The target is the transcriptional modulator of MazE/toxin, MazF, from Leptotrichiaceae.

Target sequence: MSYKKYEILLINYDPFVGTEITKTRPNIVISSDIYNKLSNQLIAAPITSVHRQWGTRIDIDTKKTKGQIALDQMRSISSVRIVKKLDTLKDEETKKKITETLEIIFE

Starting binder sequence: MTEEERAALRSREGYELGRRLVEKLGAGTSSPEDYREFVSNLINVLRPFAETNPRARGALDWLLEEQRRLDAQ

Computed backbone of the complex, before any changes:
């Protein structure tokens, strides 16, 4: 089962997989559908309630998820850490802000 | 131009880019502690790419030097 770009996933951050889950965070998938299909890892950024006035922070408000996408905290995450899908980002303006910020970081 | 010369050029370009990234994306930082966290987070974003991307290597080098400057304060 492959995950899609812009899906919002609940990710287990606990250091030991298979134990009681006590640290989960919503993350938005920013890696491409092709990358996600070919890899057992995703590139994703957490969605946080801690607001910063940084250019790497993008406001998001979907039916199930509200906060800031923290592109300054994006990382590669193993698909085994995925607990469940929460939502999918549909707003095209927000998607454009993500793309523009990533282009600045990786020019 | 050799591959080594090409990589060196891209690394130098990346070093200047690192400075510009902080200027563009960190302009809203509100305190020295806020700025330090922003720099630290960008270091963590770029570090995995630096082994294979000379431009990312250069940007990482600038960010690490900036972190050292902040730590010396």
């Amino acid at each position: 089962m492959s995950y899609k770009k812009y899906e919002i996933l609940l990710i287990n951050y606990d250091p030991f997989v298979g134990t009681e889950i006590t640290k989960t965070r919503p993350n938005i998938v920013i890696s491409s559908d092709i990358y996600n299909k070919l890899s057992n890892q995703l590139i994703a950024a957490p969605i946080t309630s801690v607001h910063r006035q940084w250019g790497t922070r993008i406001d998001i408000d979907t039916k199930k998820t509200k906060g800031q996408i923290a592109l300054d905290q994006m990382r590669s995450i193993s698909s085994v850490r995925i607990v469940k899908k929460l939502d999918t980002l549909k707003d095209e303006e927000t998607k454009k802000k993500i793309t523009e910020t990533l282009e600045i970081i990786f020019e | 131009m050799t591959e080594e010369e090409r990589a060196a050029l891209r690394s130098r370009e990346g070093y200047e880019l690192g400075r510009r990234l902080v200027e563009k994306l960190g302009a809203g930082t509100s305190s020295p502690e806020d700025y330090r966290e922003f720099v630290s987070n960008l270091i963590n974003v770029l570090r995995p790419f630096a082994e294979t991307n000379p431009r990312a290597r250069g940007a990482l080098d600038w960010l690490l030097e900036e972190q050292r400057r902040l730590d010396a304060q």

Every structure and every change in binding described here is a computational prediction, unconfirmed by measurement.

Step 1. With L17W/L25E/G28R/E37L, the modelled complex seems far more loosely bound than with the starting design, which remains the parent. In the binder's first helix, L25 lies against target G55, T56, I104 and I105; glutamate keeps a hydrogen bond to G55 but leaves the other three. In the second helix, L37 gives up the salt bridge to target R52. Binder W17 moves from target E107 to I104, loop residue R28 finds no lasting partner, and the pose shifts. Losing both nonpolar contact and a charge pair is a plausible cause, but no single mutation can be blamed.

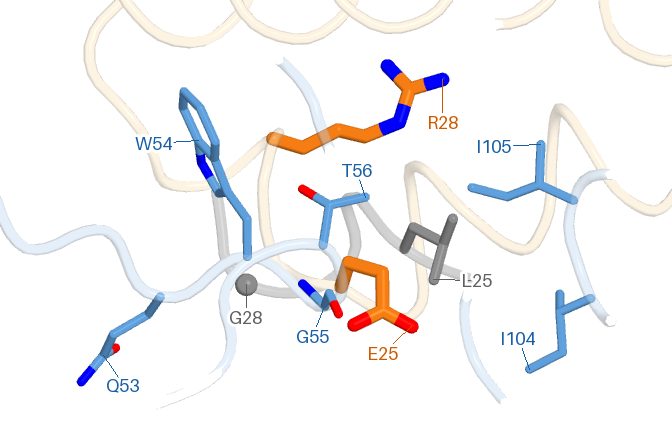
L25E and G28R, with old side chains in gray, new ones in orange, and target residues including W54, G55, I104 and I105 in blue. In every panel, a dashed line is a polar contact in that particular model; some don't hold up in repeat predictions, and the text doesn't count them.

Step 2. The L17M/G28H/F38W/V45L variant is predicted to bind much less tightly than the parent. Binder M17 and H28 behave like the residues they replace. In the second helix, W38 adds a hydrogen bond to target T56, and L45 trades target D72 for I105 and F106, while binder D34 loses its hydrogen bond to target W54. The larger side chains may fit poorly, but the contacts do not explain so large a loss.

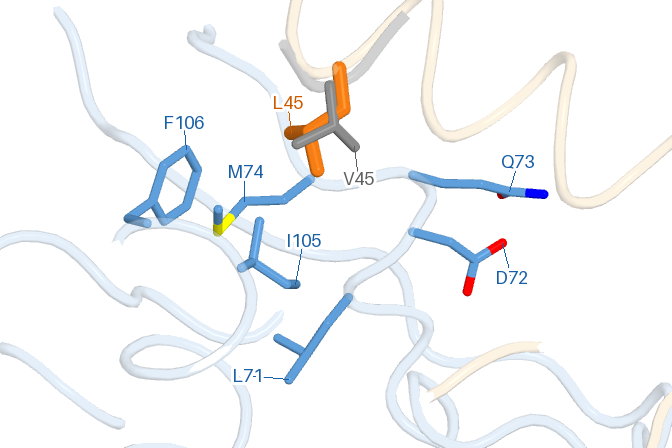
V45L beside target D72, M74, I105 and F106.

Step 3. L21F is a predicted regression from the parent. At this first-helix position, leucine and phenylalanine both meet target I104 and I105. Since the partners are unchanged, the difference may be one of shape, with a broad, rigid ring fitting less well against two branched side chains.

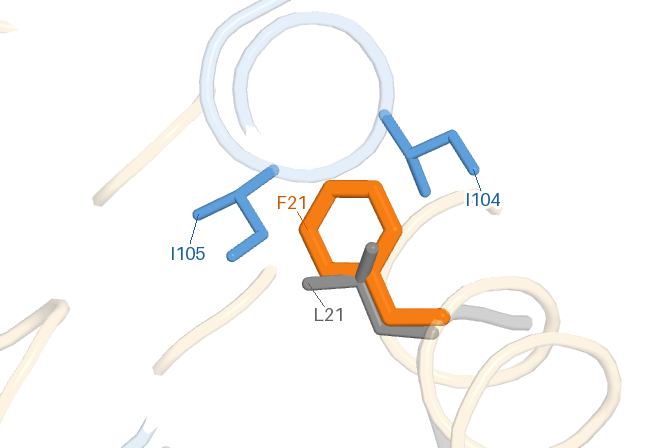
L21F beside target I104 and I105.

Step 4. With A27P, the binder is predicted to outperform the parent, and it becomes the new parent. Alanine in this loop has no lasting contact, whereas proline rests against target W54. Binder L25 also reaches target T101, and binder F38 reaches target T56. In exchange, binder T29 leaves W54, and binder D34 loses its salt bridge to target R52 and its hydrogen bond to W54. Proline stiffens a loop and stacks well on aromatic rings, which may outweigh those losses.

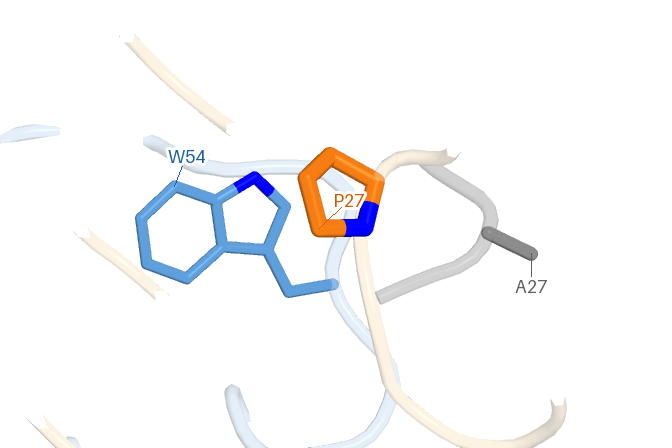
A27P beside target W54, with the old binder laid onto the new pose.

Step 5. P32I is computed to be about neutral for binding and is not kept. Neither residue at this second-helix position makes lasting contact with the target, so the added hydrophobic surface presumably has no partner there.

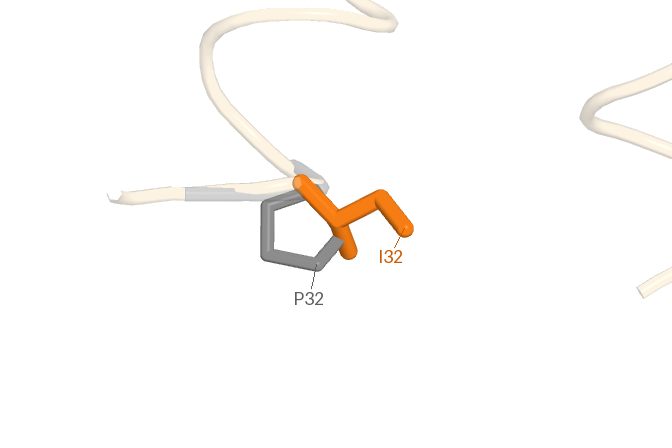
P32I, with no target residue near enough to draw.

Step 6. L21I appears beneficial to predicted binding and joins A27P in the parent. Leucine meets target I104 and I105, whereas isoleucine keeps only I105; meanwhile, binder L42 gains contact with target D72. Isoleucine is the same size as leucine but branches nearer the backbone, so it may let the helices settle differently against the target.

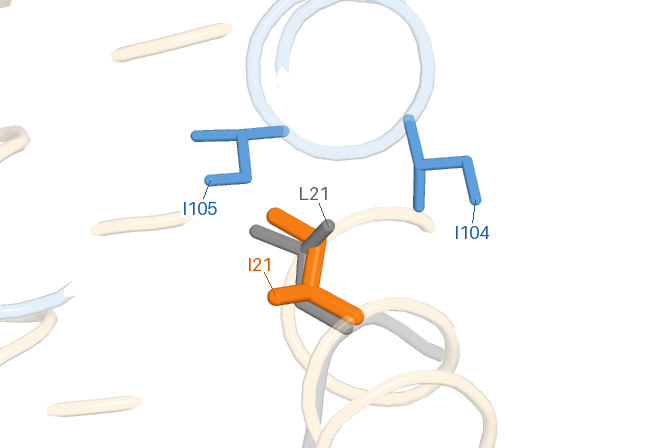
L21I beside target I104 and I105.

Step 7. With D34H/N41F/L42R/F49Y, the complex is predicted to be far more loosely bound. In the parent, these second-helix residues span much of the site: D34 touches target W54, N41 and L42 meet target D72, and F49 meets target F106. The variant cannot be placed reliably, so its contacts are unknown. Phenylalanine cannot reproduce the hydrogen bond from N41 to D72, but that is only one candidate cause.

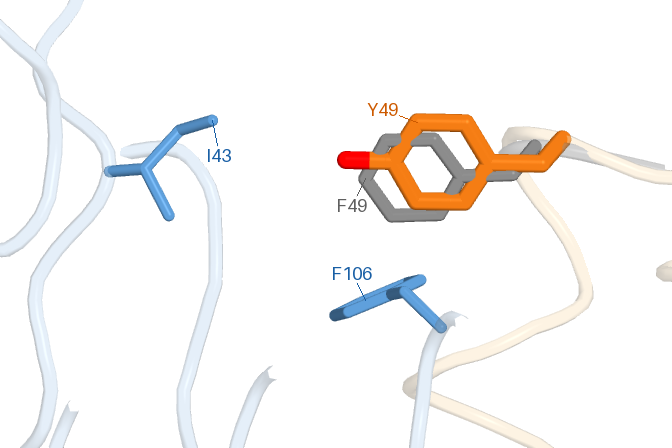
F49Y near target I43 and F106, with the variant laid onto the parent's pose.

Step 8. The P32I variant, now made in the parent carrying I21, is expected to bind about as tightly as that parent. Position 32 again stays clear of the target with either side chain, and proline is retained.

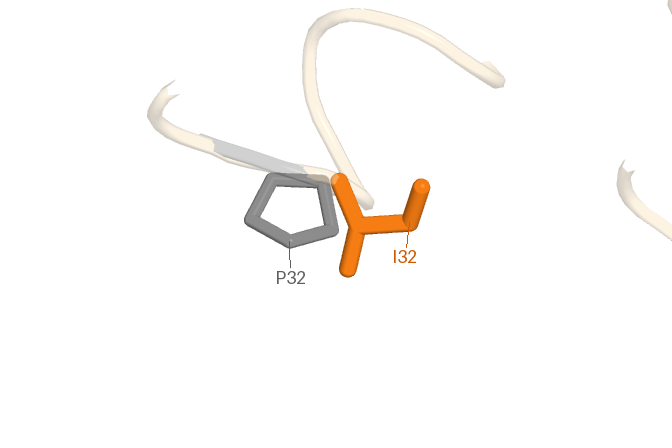
P32I, again with no target residue within drawing range.

Step 9. L25F marks a computed regression from the parent. The backbone hydrogen bond to target G55 survives, as do contacts with target T56, T101 and I104. The ring misses target I105, however, and binder L42 leaves target D72. This patch seems to suit the shape of leucine better than extra hydrophobic bulk.

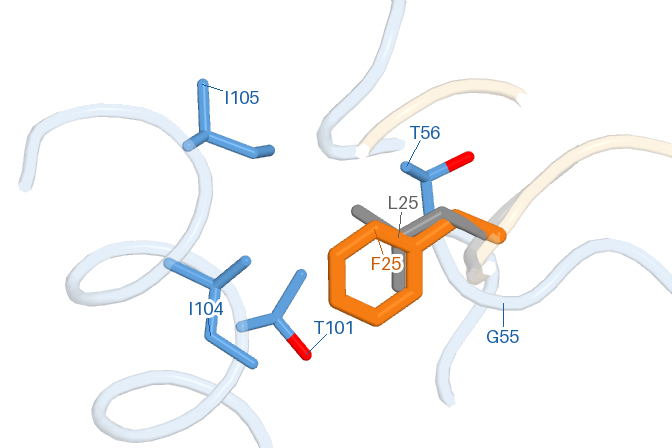
L25F among target G55, T56, T101, I104 and I105.

Step 10. Carrying F49V, the binder performs much like the parent in the prediction, and the mutation is not kept. Phenylalanine lies against target F106, which the shorter valine only grazes. That aromatic pairing therefore seems to contribute little: a visible contact need not be an important one.

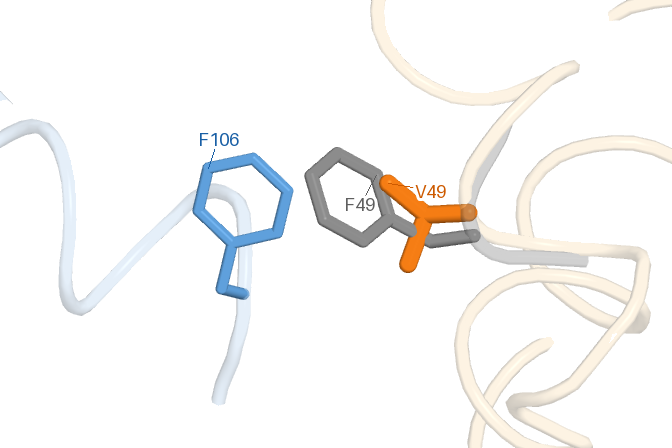
F49V beside target F106.

Step 11. E37Y is predicted to be roughly neutral for binding, so E37 stays. Tyrosine gives up the salt bridge to target R52, remains against target W54 and hydrogen bonds to target Q73. Binder D34 now pairs with R52, and binder F38 replaces L42 against target D72. A neighboring acid taking over the charge pair may be why the exchange costs so little.

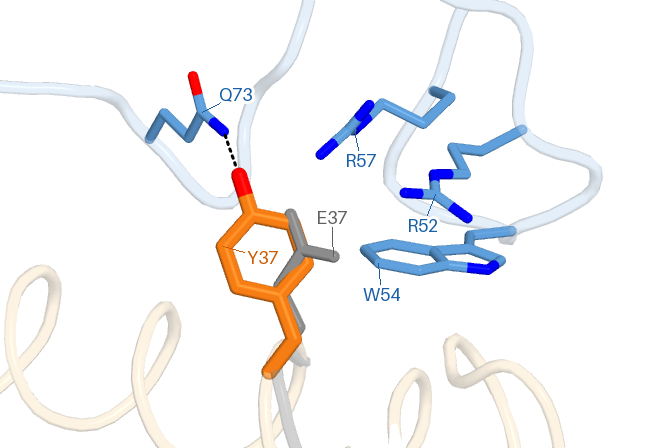
E37Y among target R52, W54, R57 and Q73.

Step 12. L25W appears strongly detrimental to modelled binding. Tryptophan keeps the backbone hydrogen bond to target G55 but loses target T56. Binder K24 also leaves target I104 and binder L42 leaves target D72, although binder D34 regains its salt bridge to target R52. Read alongside L25F, this suggests that growing bulk at position 25 increasingly disturbs the surrounding fit.

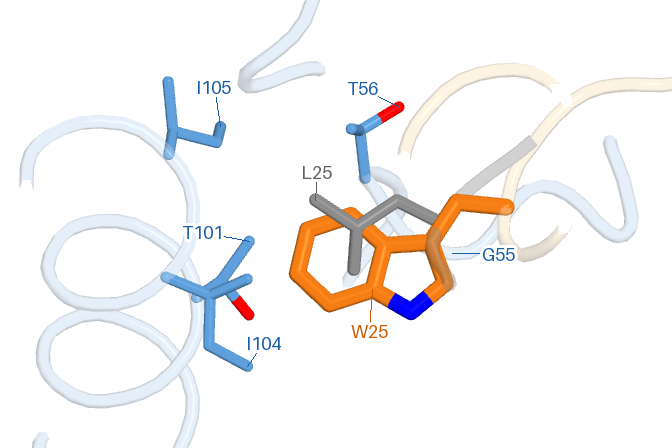
L25W among target G55, T56, T101, I104 and I105.

Step 13. With F38R, the computed complex seems far more loosely bound. The parent's phenylalanine sits against target W54 and T56, while the variant has no dependable placement to inspect. Arginine would put a positive charge into a largely nonpolar contact near target R57, a likely reason for the loss.

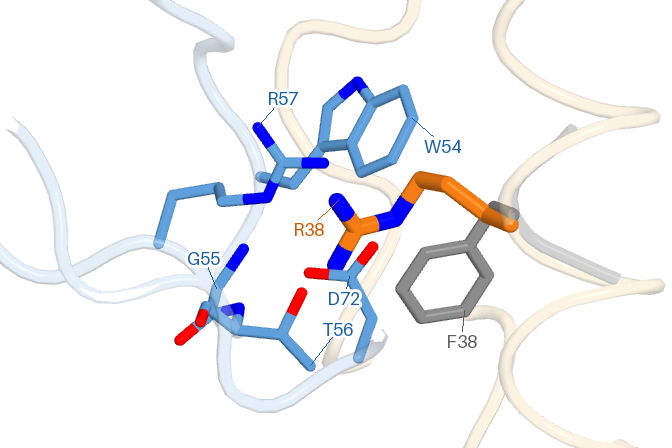
F38R near target W54, T56, R57 and D72, with the variant laid onto the parent's pose.

Step 14. The L17I/R20L/N41I/L46E variant is predicted to bind far less tightly than the parent. Beforehand, binder L17 contacts target E107 and binder R20 brushes it, while binder N41 hydrogen bonds to target D72 and binder L46 lies against target F106. The new arrangement is too uncertain to read. As in step 7, a nonpolar residue replaces N41, which hints that its hydrogen bond matters, though neither step isolates it.

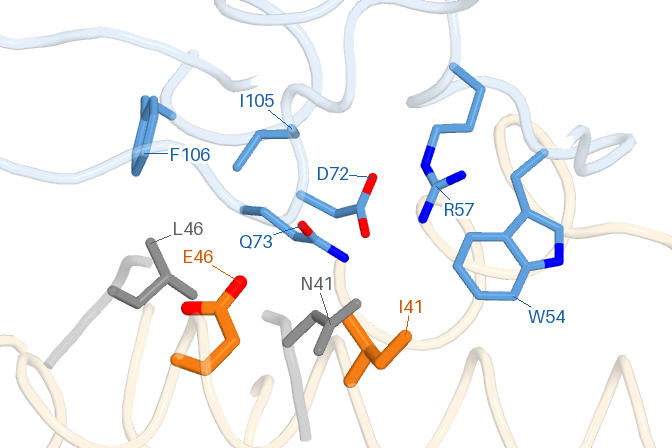
N41I and L46E, with target residues including D72, Q73, I105 and F106.

Step 15. R55F is a setback for predicted binding relative to the parent. From the binder's third helix, R55 donates a hydrogen bond to the backbone of target E107. Phenylalanine has no side-chain donor and only skims target F106 and E107. A long, positive side chain probably suits this acidic end of the target better.

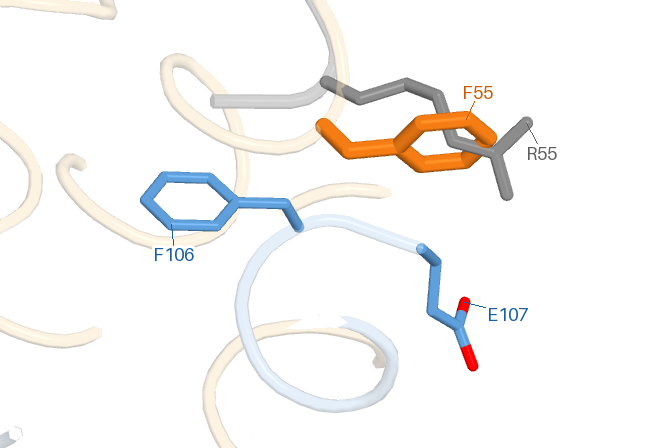
R55F beside target F106 and E107.

Step 16. Given L46D, the binder is expected to perform about like the parent, which stays unchanged. Leucine lies against target F106, but aspartate hardly reaches it. Binder V45 picks up contact with F106, while binder L42 loses target D72. The neighboring valine may compensate, and the tolerance for an acid here cautions against blaming L46E for step 14.

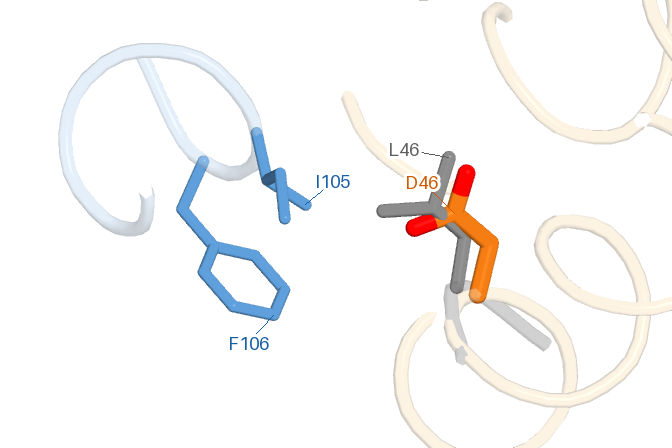
L46D beside target I105 and F106.

Step 17. L17I/I21A/L46H/F49Y is favorable for predicted binding, and all four mutations pass into the parent. Binder I17 keeps target E107 and adds F106, binder H46 keeps F106 and adds target I105, and binder V45 also gains F106. Conversely, binder A21 only grazes target I104 and I105, and binder Y49 leaves F106 for a faint contact with target I43. Closer enclosure of F106 may outweigh the thinner contacts at 21 and 49, but the credit belongs to the set.

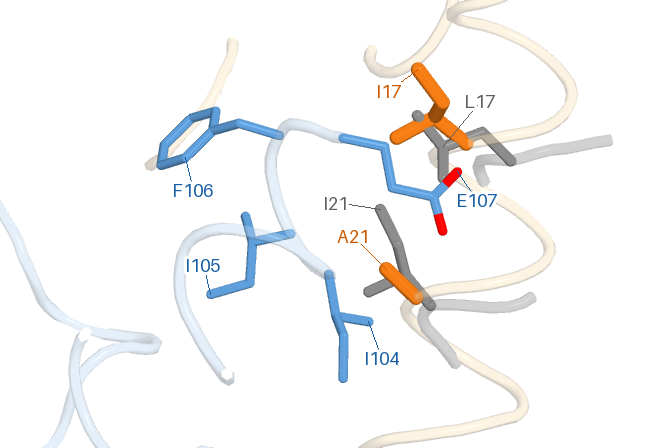
L17I and I21A beside target I104, I105, F106 and E107.

Step 18. Y49W appears largely inconsequential for computed binding and is not kept. The larger ring turns a glancing contact with target I43 into a fuller one. As with F49V, changing the contact at this position seems to matter little.

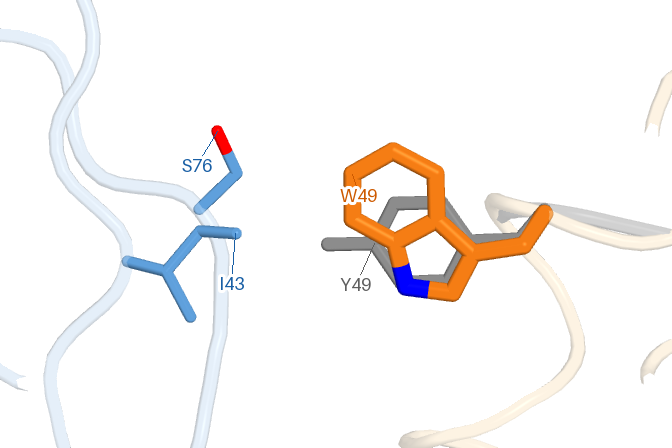
Y49W beside target I43 and S76.

Step 19. With L25P, the modelled complex seems far more loosely bound. The backbone hydrogen bond to target G55 persists, but proline loses target T101 and I105. A hydrogen bond from binder S30 to target W54 and a salt bridge from binder D34 to target R52 appear without making up the difference. Proline probably fills this patch poorly and may also distort the first helix, a risk it does not carry in the loop at 27.

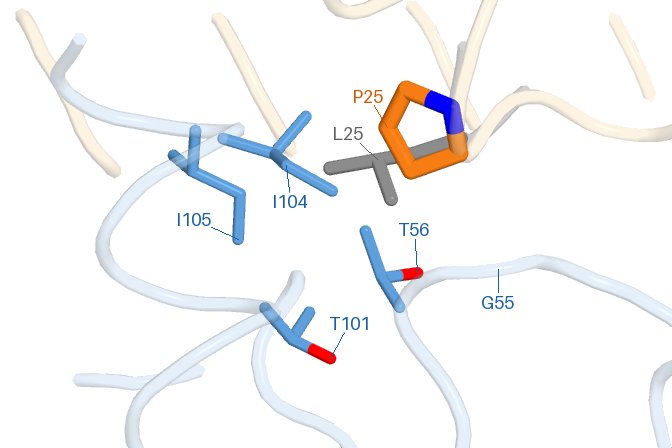
L25P among target G55, T56, T101, I104 and I105.

The best design overall is the parent from step 17. It carries L17I/L21A/A27P/L46H/F49Y relative to the start, is predicted to bind far better, and has a confidently modelled interface.

Final binder sequence: MTEEERAALRSREGYEIGRRAVEKLGPGTSSPEDYREFVSNLINVHRPYAETNPRARGALDWLLEEQRRLDAQ

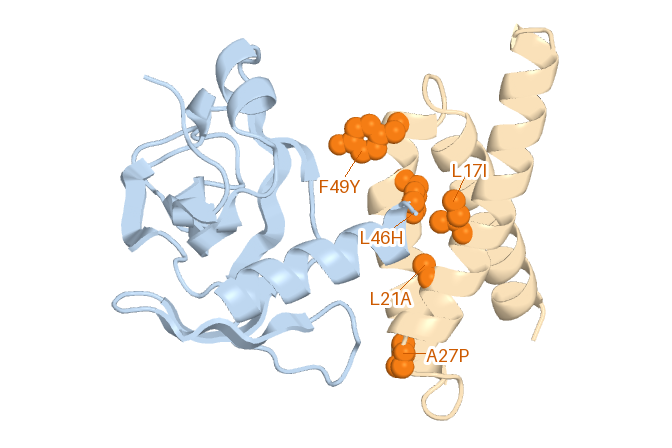
The whole final complex, with the target in pale blue, the binder in pale orange, and side chains that differ from the start as orange spheres.

The predictions favor a binder that covers two largely nonpolar target patches, one around W54, G55 and T56 and the other around I104, I105 and F106. Binder L25 bridges them, and leucine is preferred there over phenylalanine, tryptophan and proline. Target W54 is well served by proline at binder position 27 and phenylalanine at 38. Around target F106, the favored combination is I17, V45 and H46, accompanied by A21 and Y49. Changed alone, binder position 21 prefers isoleucine to leucine, and leucine to phenylalanine.

Among polar contacts, the predictions favor keeping binder R55 for the backbone of target E107 and, less certainly, binder N41 for target D72. Binder E37 pairs with target R52, though tyrosine is tolerated there, with binder D34 taking over the pairing. Single changes at binder positions 32, 46 and 49 make little predicted difference. The things to avoid are aromatic bulk at 21 or 25, proline at 25, a positive charge at 38, and a nonpolar ring in place of the donor at 55.